# A nanobody against a GIY-YIG domain protein

The target is a GIY-YIG domain-containing protein from Alphaproteobacteria, possibly one domain of a longer chain.

Target sequence: MRKPSSPEPAKREWFLYILECAGGRLYTGITLNLETRFEAHISGKGARFTRSYPPERIVFTCSFESRSEAQKAEYAVKRMPAAAKRQMIDEAAEENGLKIWANRKD

The binder is a 126-residue nanobody, numbered sequentially rather than by an antibody scheme.

Starting sequence: EVQLLESGGGEVQPGGSLRLSCAASGFTISYRTMSWYRQAPGKQREWVSTILLGDITHYAESVKGRFTISRDNAKNTLYLQMSSLRAEDTAVYYCAAARPFLLPSLIRREEGYKYWGQGTLVTVKP

Predicted starting complex, target first:
């Protein structure tokens, strides 16, 4: 039987995500944990925006090696014209057939 | 249908420069994780460089400071600007596109890339 001598610290992936919210509005953020962050948004503990326009689902995610990289990508996405942002979301959905996360009602 | 077509390879003297191009169709290049790979004769294909959403770039140590990955969104084209070329840079260079949502642990691994071009040959003369 073999025991590991010591665990190495795990590198954490940072996620950029886009929420589709009430009225078709989009919210961009970053997080270490998509599920926990989505639940915070649903419960009204996420952001003032998502309290006013409740989140319905995650429509886009992307992963990065560091917070700094995720922040750079977040800045770029927030500056995208709305049409370009929607096109990026639609292309990803078409390739993956995605409906990954939705607002739970139970 | 997704297609990737590399061009710009050729013969060059040591210390010279070349710019490789990869014309993409079937998707919008500006938002996709894209990479260059290369394969020298008799060797395994190796990772060279990656560009991510937000134009975040990564380079293999052997090319850092000499190669620059970039893209032109209007032309839907990926580039690799190569300078200070050496004999060991002689290889067929491949353009590759990931699926959306590529995990960070896969950006340097062939398994993360779904679409590949046919390659363009770069020869650096002795």
């Amino acid at each position: 039987m073999r025991k590991p001598s010591s665990p190495e610290p795990a590198k954490r992936e940072w996620f950029l995500y886009i929420l589709e919210c009430a009225g078709g509005r989009l919210y961009t953020g970053i997080t270490l944990n998509l599920e926990t962050r989505f639940e915070a948004h649903i419960s009204g503990k996420g952001a003032r925006f998502t309290r006013s326009y409740p989140p319905e689902r995650i429509v886009f995610t992307c992963s990065f090696e560091s917070r700094s990289e995720a922040q750079k990508a977040e800045y770029a996405v927030k500056r995208m014209p709305a049409a370009a942002k929607r096109q990026m979301i639609d292309e990803a959905a078409e390739e993956n057939g995605l409906k990954i996360w939705a607002n739970r009602k139970d | 249908e997704v297609q990737l077509l590399e061009s710009g390879g050729g013969e060059v003297q040591p210390g010279g420069s070349l710019r490789l191009s990869c014309a993409a169709s079937g998707f919008t290049i500006s938002y996709r994780t894209m990479s260059w790979y290369r394969q020298a004769p008799g060797k395994q294909r190796e990772w060279v460089s990656t560009i991510l959403l937000g134009d975040i770039t990564h380079y293999a140590e052997s090319v850092k400071g000499r190669f620059t990955i970039s893209r032109d969104n209007a032309k839907n084209t990926l580039y690799l600007q190569m300078s200070s070329l050496r004999a060991e840079d002689t290889a067929v260079y491949y353009c590759a596109a990931a699926r959306p949502f590529l995990l960070p642990s896969l950006i340097r691994r062939e398994e993360g890339y779904k679409y590949w071009g046919q390659g363009t040959l770069v020869t650096v003369k002795p």

The site combines a target strand, F60 to F64, with neighboring helices and loops. It offers hydrophobic side chains, including F60, F64, V77 and M88, alongside the acidic E13, E65, E69, E91 and E95.

All structures and changes in binding here are computed, and none has been confirmed by measurement. Each variant is compared with the reference, the best design up to that point.

## CDR3 along the target strand

The first mutation, R108F, replaces a CDR3 arginine that forms a salt bridge with target E65. Introducing it lowers the binder's predicted affinity. The phenylalanine cannot be placed with confidence, but losing the charge pair is a plausible cause.

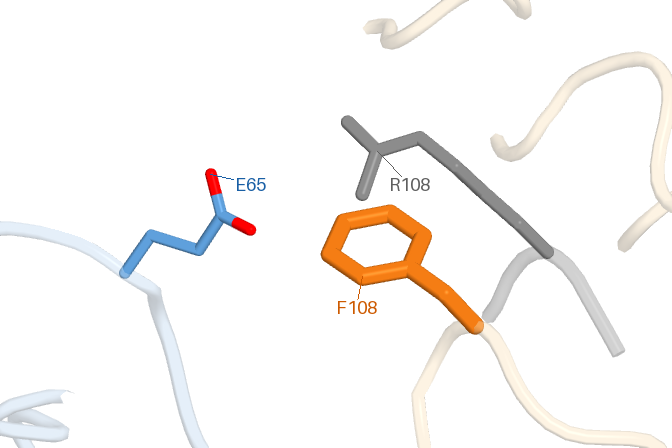
R108F beside target E65, with the old side chain in gray, the new one in orange and target residues in blue. Here and below, any dashes link polar atoms that lie close in one sampled model; the discussion ignores those that don't recur across predictions.

P104I changes a proline that rests against target E13, S63 and F64. The prediction is that it may render the binder more potent, and it becomes the reference. Isoleucine keeps those neighbors, reaches target E65 and makes a backbone hydrogen bond to S63. Unlike proline it has an amide hydrogen to offer a strand, which probably helps, although binder F101 loses some packing.

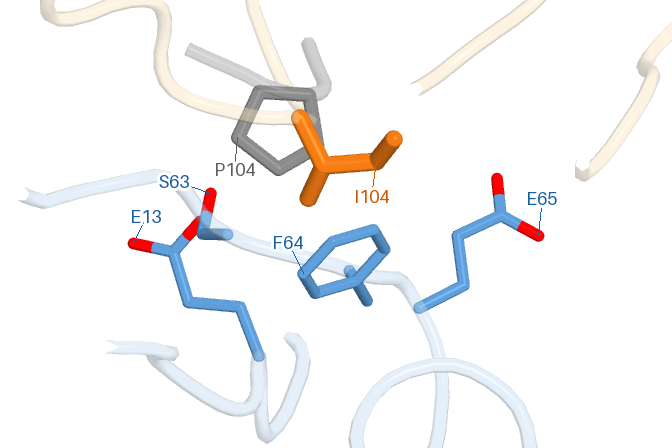
P104I with target E13, S63, F64 and E65.

L102D puts a carboxylate where leucine only grazes target C62 and S63. Against the target, this makes for a worse predicted binder. Aspartate just brushes S63, and binder R32 loses its salt bridge to target E91. Added negative charge may be unwelcome near so acidic a surface.

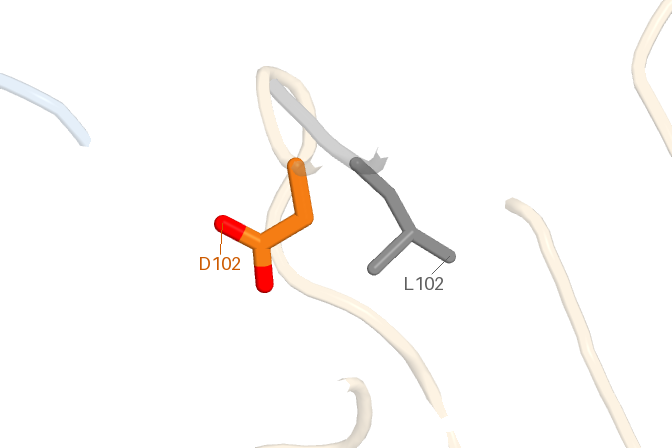
L102D, with no target residue near enough to be drawn.

I104M swaps the isoleucine lying against target E13 and S63 to E65 for a flexible, unbranched chain. If it is made, the binder is expected to bind worse. The backbone hydrogen bond survives, but contact with E13 goes, and binder L103 leaves target F15. Side-chain shape seems to matter in addition to that bond.

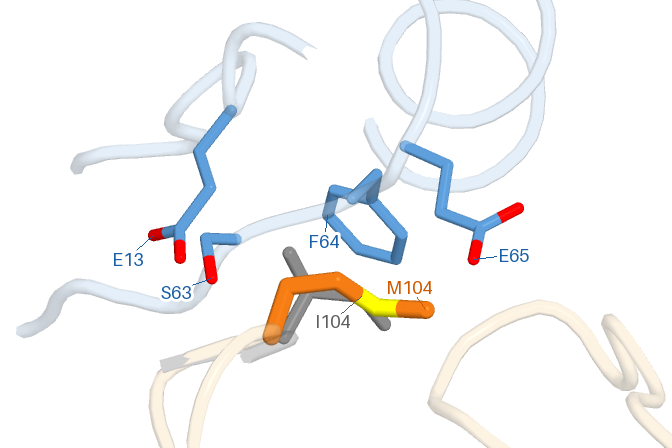
I104M with target E13, S63, F64 and E65.

## The helices and the strand beside them

I56L and Y115G come together. Binder I56, in CDR2, sits against target F64, E69 and K72, while Y115, in CDR3, hydrogen-bonds to target E95. The pair appears to impair modelled binding. Leucine keeps the same partners, whereas glycine has no lasting contact. The lost hydrogen bond is a candidate explanation, but neither mutation is tested alone.

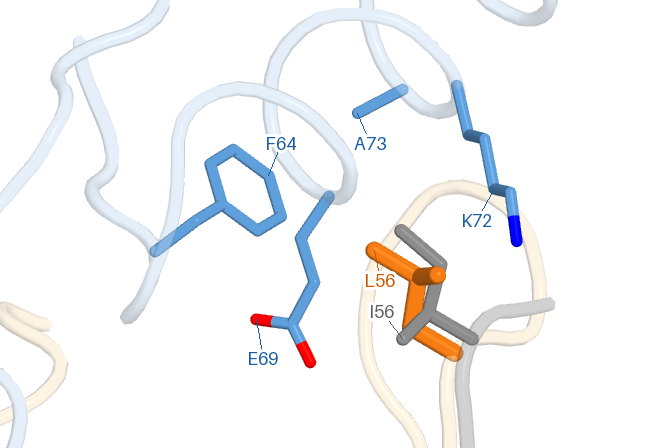
I56L with target F64, E69, K72 and A73.

P100I and R109N both alter CDR3, where P100 touches target A92 and E95 and R109 has no stable partner. Introducing them raises predicted affinity, and both are carried forward. I100 lies against target F60, E91 and A92 and forms a backbone hydrogen bond to E95, while N109 remains unengaged. Binder Y31 also trades contacts with target M80 and A84 for packing and a hydrogen bond at E91. The contacts point to position 100, though the two effects cannot be separated.

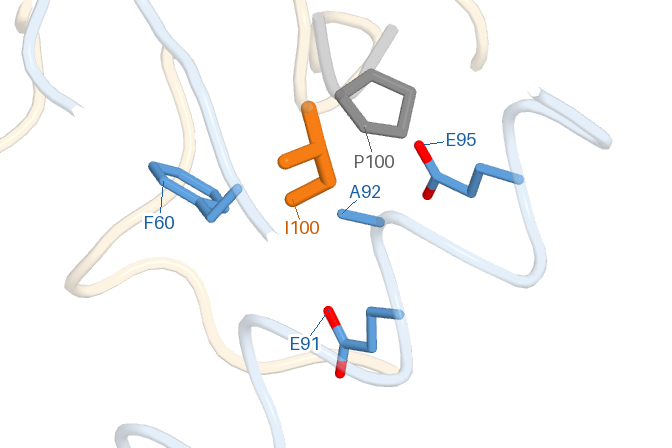
P100I with target F60, E91, A92 and E95.

F101G removes a CDR3 ring that, in this reference, contacts target F60, T61, A92 and N96. By the prediction, it may render the binder more potent, and it joins the reference. Glycine merely skims target T61 and C62, but other binder residues gain: Y31 packs against target Q87, L53 reaches M88, and K114 forms a salt bridge with E95. Less bulk or a freer backbone may let the surrounding loops settle more closely.

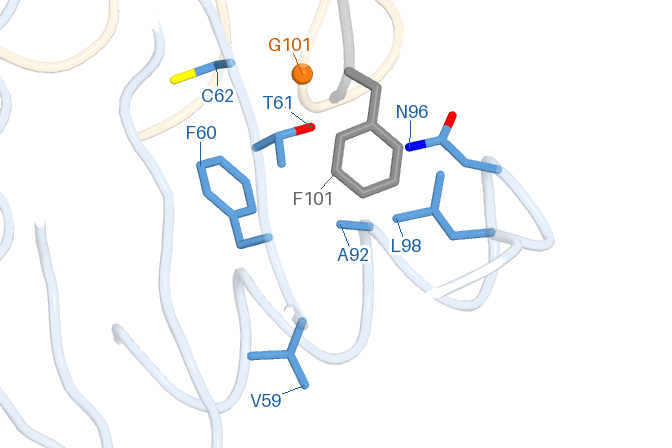
F101G with target residues including F60, T61, C62, A92 and N96.

I104P restores the original proline where isoleucine now lies along target S63 to E65 and hydrogen-bonds to S63. This makes for a worse binder in the model. Proline touches the same residues but loses the backbone bond, and binder L53 and H58 shed some packing. That supports the earlier inference that a free amide is useful here.

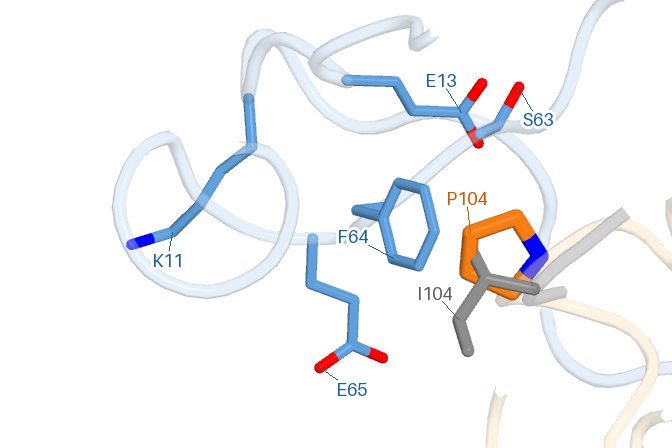
I104P with target K11, E13, S63, F64 and E65.

## CDR1, CDR2 and the strand contact

Y31F and L52A trim two side chains. Y31, in CDR1, contacts target M80, Q87, M88 and E91, hydrogen-bonding to Q87 and E91; L52, in CDR2, leans on target F64. Together they appear to impair predicted binding. F31 keeps the packing without the hydrogen bonds, A52 hardly reaches F64, and salt bridges from binder R32 to target E91 and binder K114 to target E95 disappear. Either mutation could be responsible.

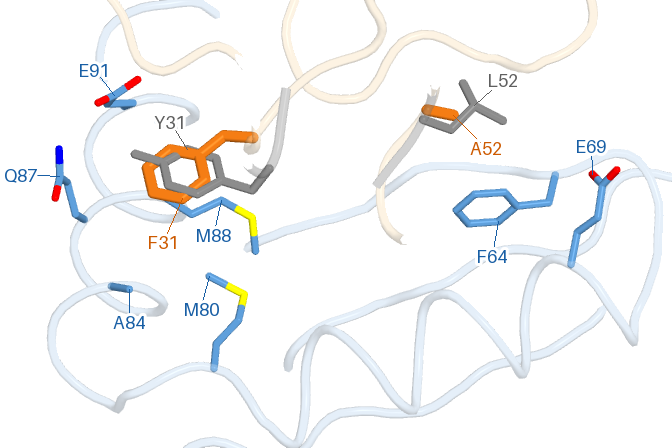
Y31F and L52A with target residues including F64, M80, Q87, M88 and E91.

I56R places a positive charge where isoleucine meets target F64, E69 and K72. If it is made, the binder is expected to bind far worse. Arginine gains a hydrogen bond to target S68 but leaves F64 and sits close to the positive K72. Repulsion and lost hydrophobic packing probably both contribute, and binder Y31 loses contacts as well.

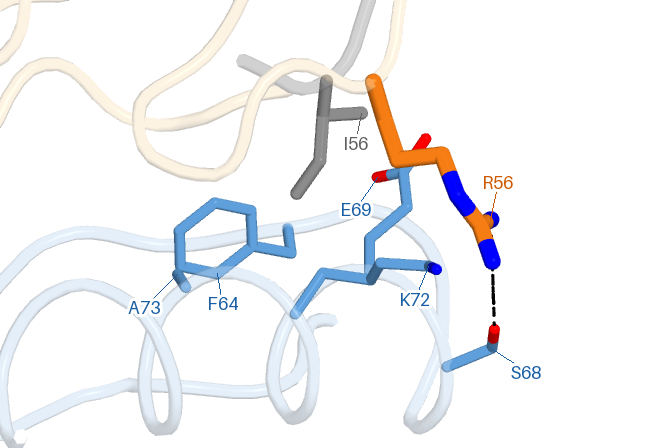
I56R with target F64, S68, E69, K72 and A73.

Y31V and I104L change the tyrosine bonded to target Q87 and E91 and the isoleucine along target S63 to E65. Introducing both sharply lowers predicted affinity. Of the tyrosine's partners, valine retains only M88. Leucine keeps the backbone bond to S63 but no longer packs against that residue. Both positions lose contacts, so this variant alone cannot apportion the damage.

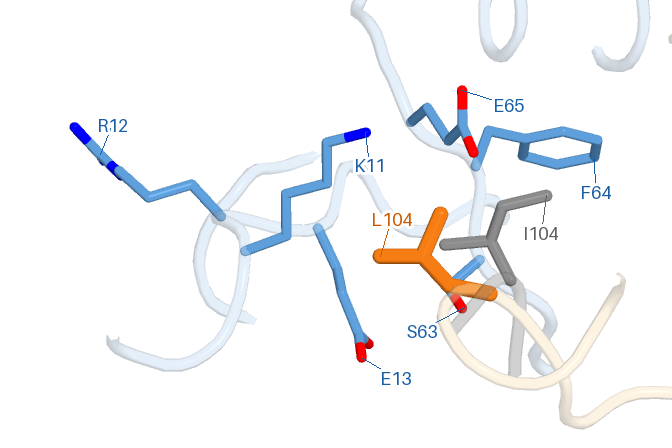
I104L from the double variant, with target K11, R12, E13, S63, F64 and E65.

I104L by itself alters the same strand contact while leaving binder Y31 in place. It may render the binder less potent, according to the prediction. Again the hydrogen bond to target S63 stays and the packing on it goes. Since methionine also falls short, isoleucine's β-branched shape seems to suit this spot. The larger drop in the double variant suggests that Y31V carries its own cost.

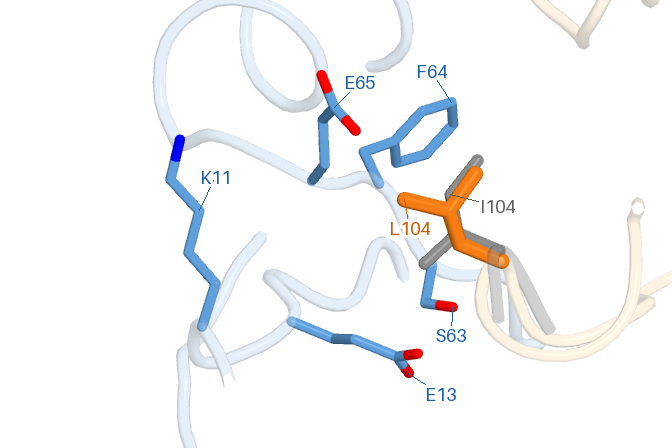
I104L alone, with target K11, E13, S63, F64 and E65.

## The acidic patches and the periphery

I100K replaces an isoleucine that contacts target F60, A92 and E95 and has backbone hydrogen bonds to E95 and N96. Against the target, it makes for a much worse predicted binder. Lysine loses F60 and the bond to N96, and forms no salt bridge despite the nearby glutamates. Binder Y31 also loses its hold on target E91. Position 100 appears to call for hydrophobic packing.

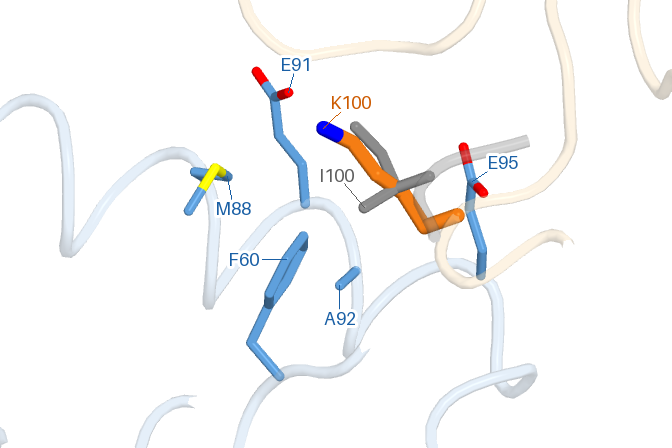
I100K with target F60, M88, E91, A92 and E95.

H58K changes a CDR2 histidine that touches target E65 and hydrogen-bonds to E69. If it is made, the binder is expected to bind about equally well, so the reference keeps histidine. Lysine forms salt bridges with both glutamates, while binder L53 loses target M88. The cost of desolvating the charges, or that lost packing, may cancel the gain.

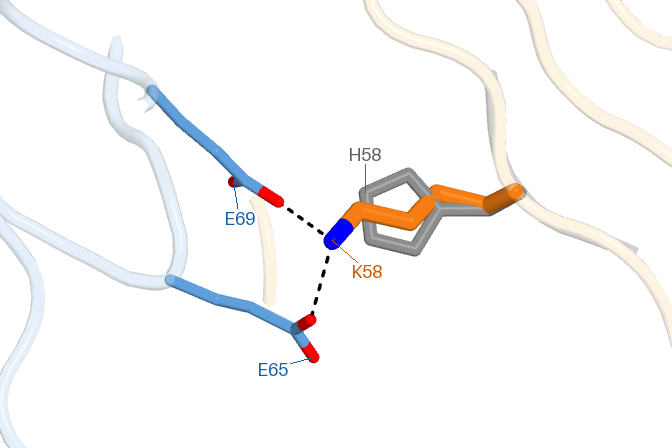
H58K with target E65 and E69.

I56Y and G101R enlarge the isoleucine against target F64, E69 and K72 and the glycine skimming T61 and C62. The pair appears to impair computed binding severely. Tyrosine loses F64, arginine makes only glancing contacts, and binder L53 comes away from target F60 and M88. Bulk may be poorly tolerated at either position, as earlier variants suggest, but their shares are unresolved.

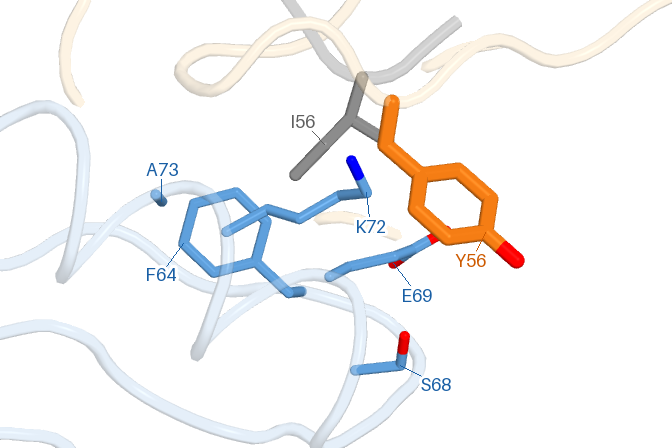
I56Y with target F64, S68, E69, K72 and A73.

D55R and L102V involve a CDR2 aspartate with no persistent target contact and a CDR3 leucine that just brushes target S63. Introducing them greatly lowers predicted affinity. Neither new residue engages the target steadily, and binder L53 again loses target F60 and M88. The direct contacts do not explain so large a drop, though a change in loop conformation might.

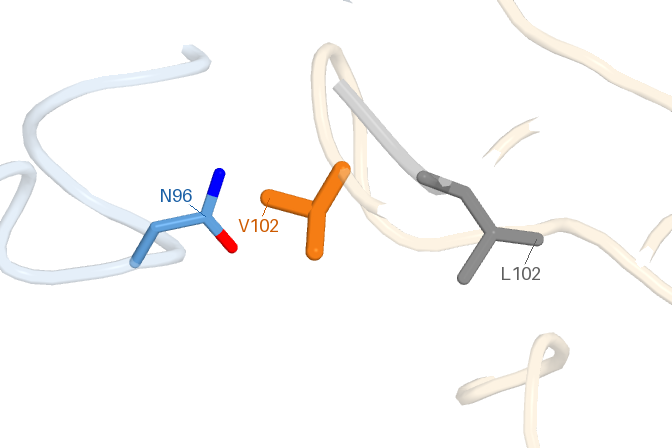
L102V with target N96.

## The interface as a whole

The best design carries P100I, F101G, P104I and R109N. It is predicted to bind far better than the starting nanobody, and its interface is modelled with confidence.

Final sequence: EVQLLESGGGEVQPGGSLRLSCAASGFTISYRTMSWYRQAPGKQREWVSTILLGDITHYAESVKGRFTISRDNAKNTLYLQMSSLRAEDTAVYYCAAARIGLLISLIRNEEGYKYWGQGTLVTVKP

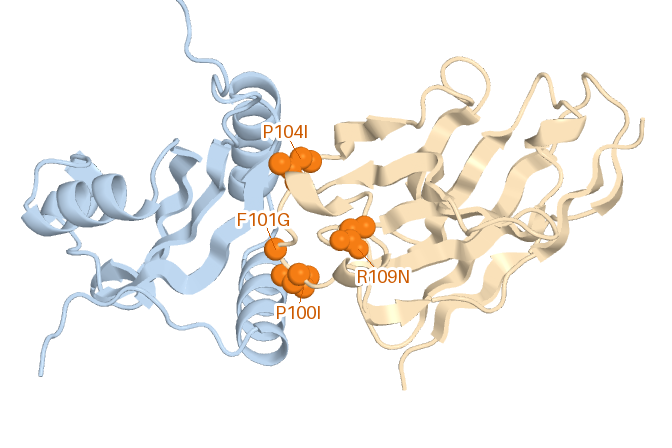
The final complex, with the target in pale blue, the binder in pale orange and side chains that differ from the start as orange spheres.

In CDR3, the predictions favor hydrophobic packing combined with backbone hydrogen bonds: isoleucine at 104 along target S63 to E65, and isoleucine at 100 between target F60 and the helix bearing A92 and E95. Glycine is preferred at 101. In CDR1, tyrosine at 31 supplies both a ring for target M80 and M88 and hydrogen bonds to Q87 and E91. In CDR2, the aliphatic L52 and I56 cover target F64, while L53 meets target F60, V77 and M88.

Around this core, binder R32, R108 and K114 pair with target glutamates, and either histidine or lysine serves at 58. The site's acidity does not make positive charge useful everywhere, however. The predictions argue against lysine at binder position 100, arginine at 56 and aspartate at 102, against giving up the R108 salt bridge or shrinking Y31, and against proline, leucine or methionine at 104.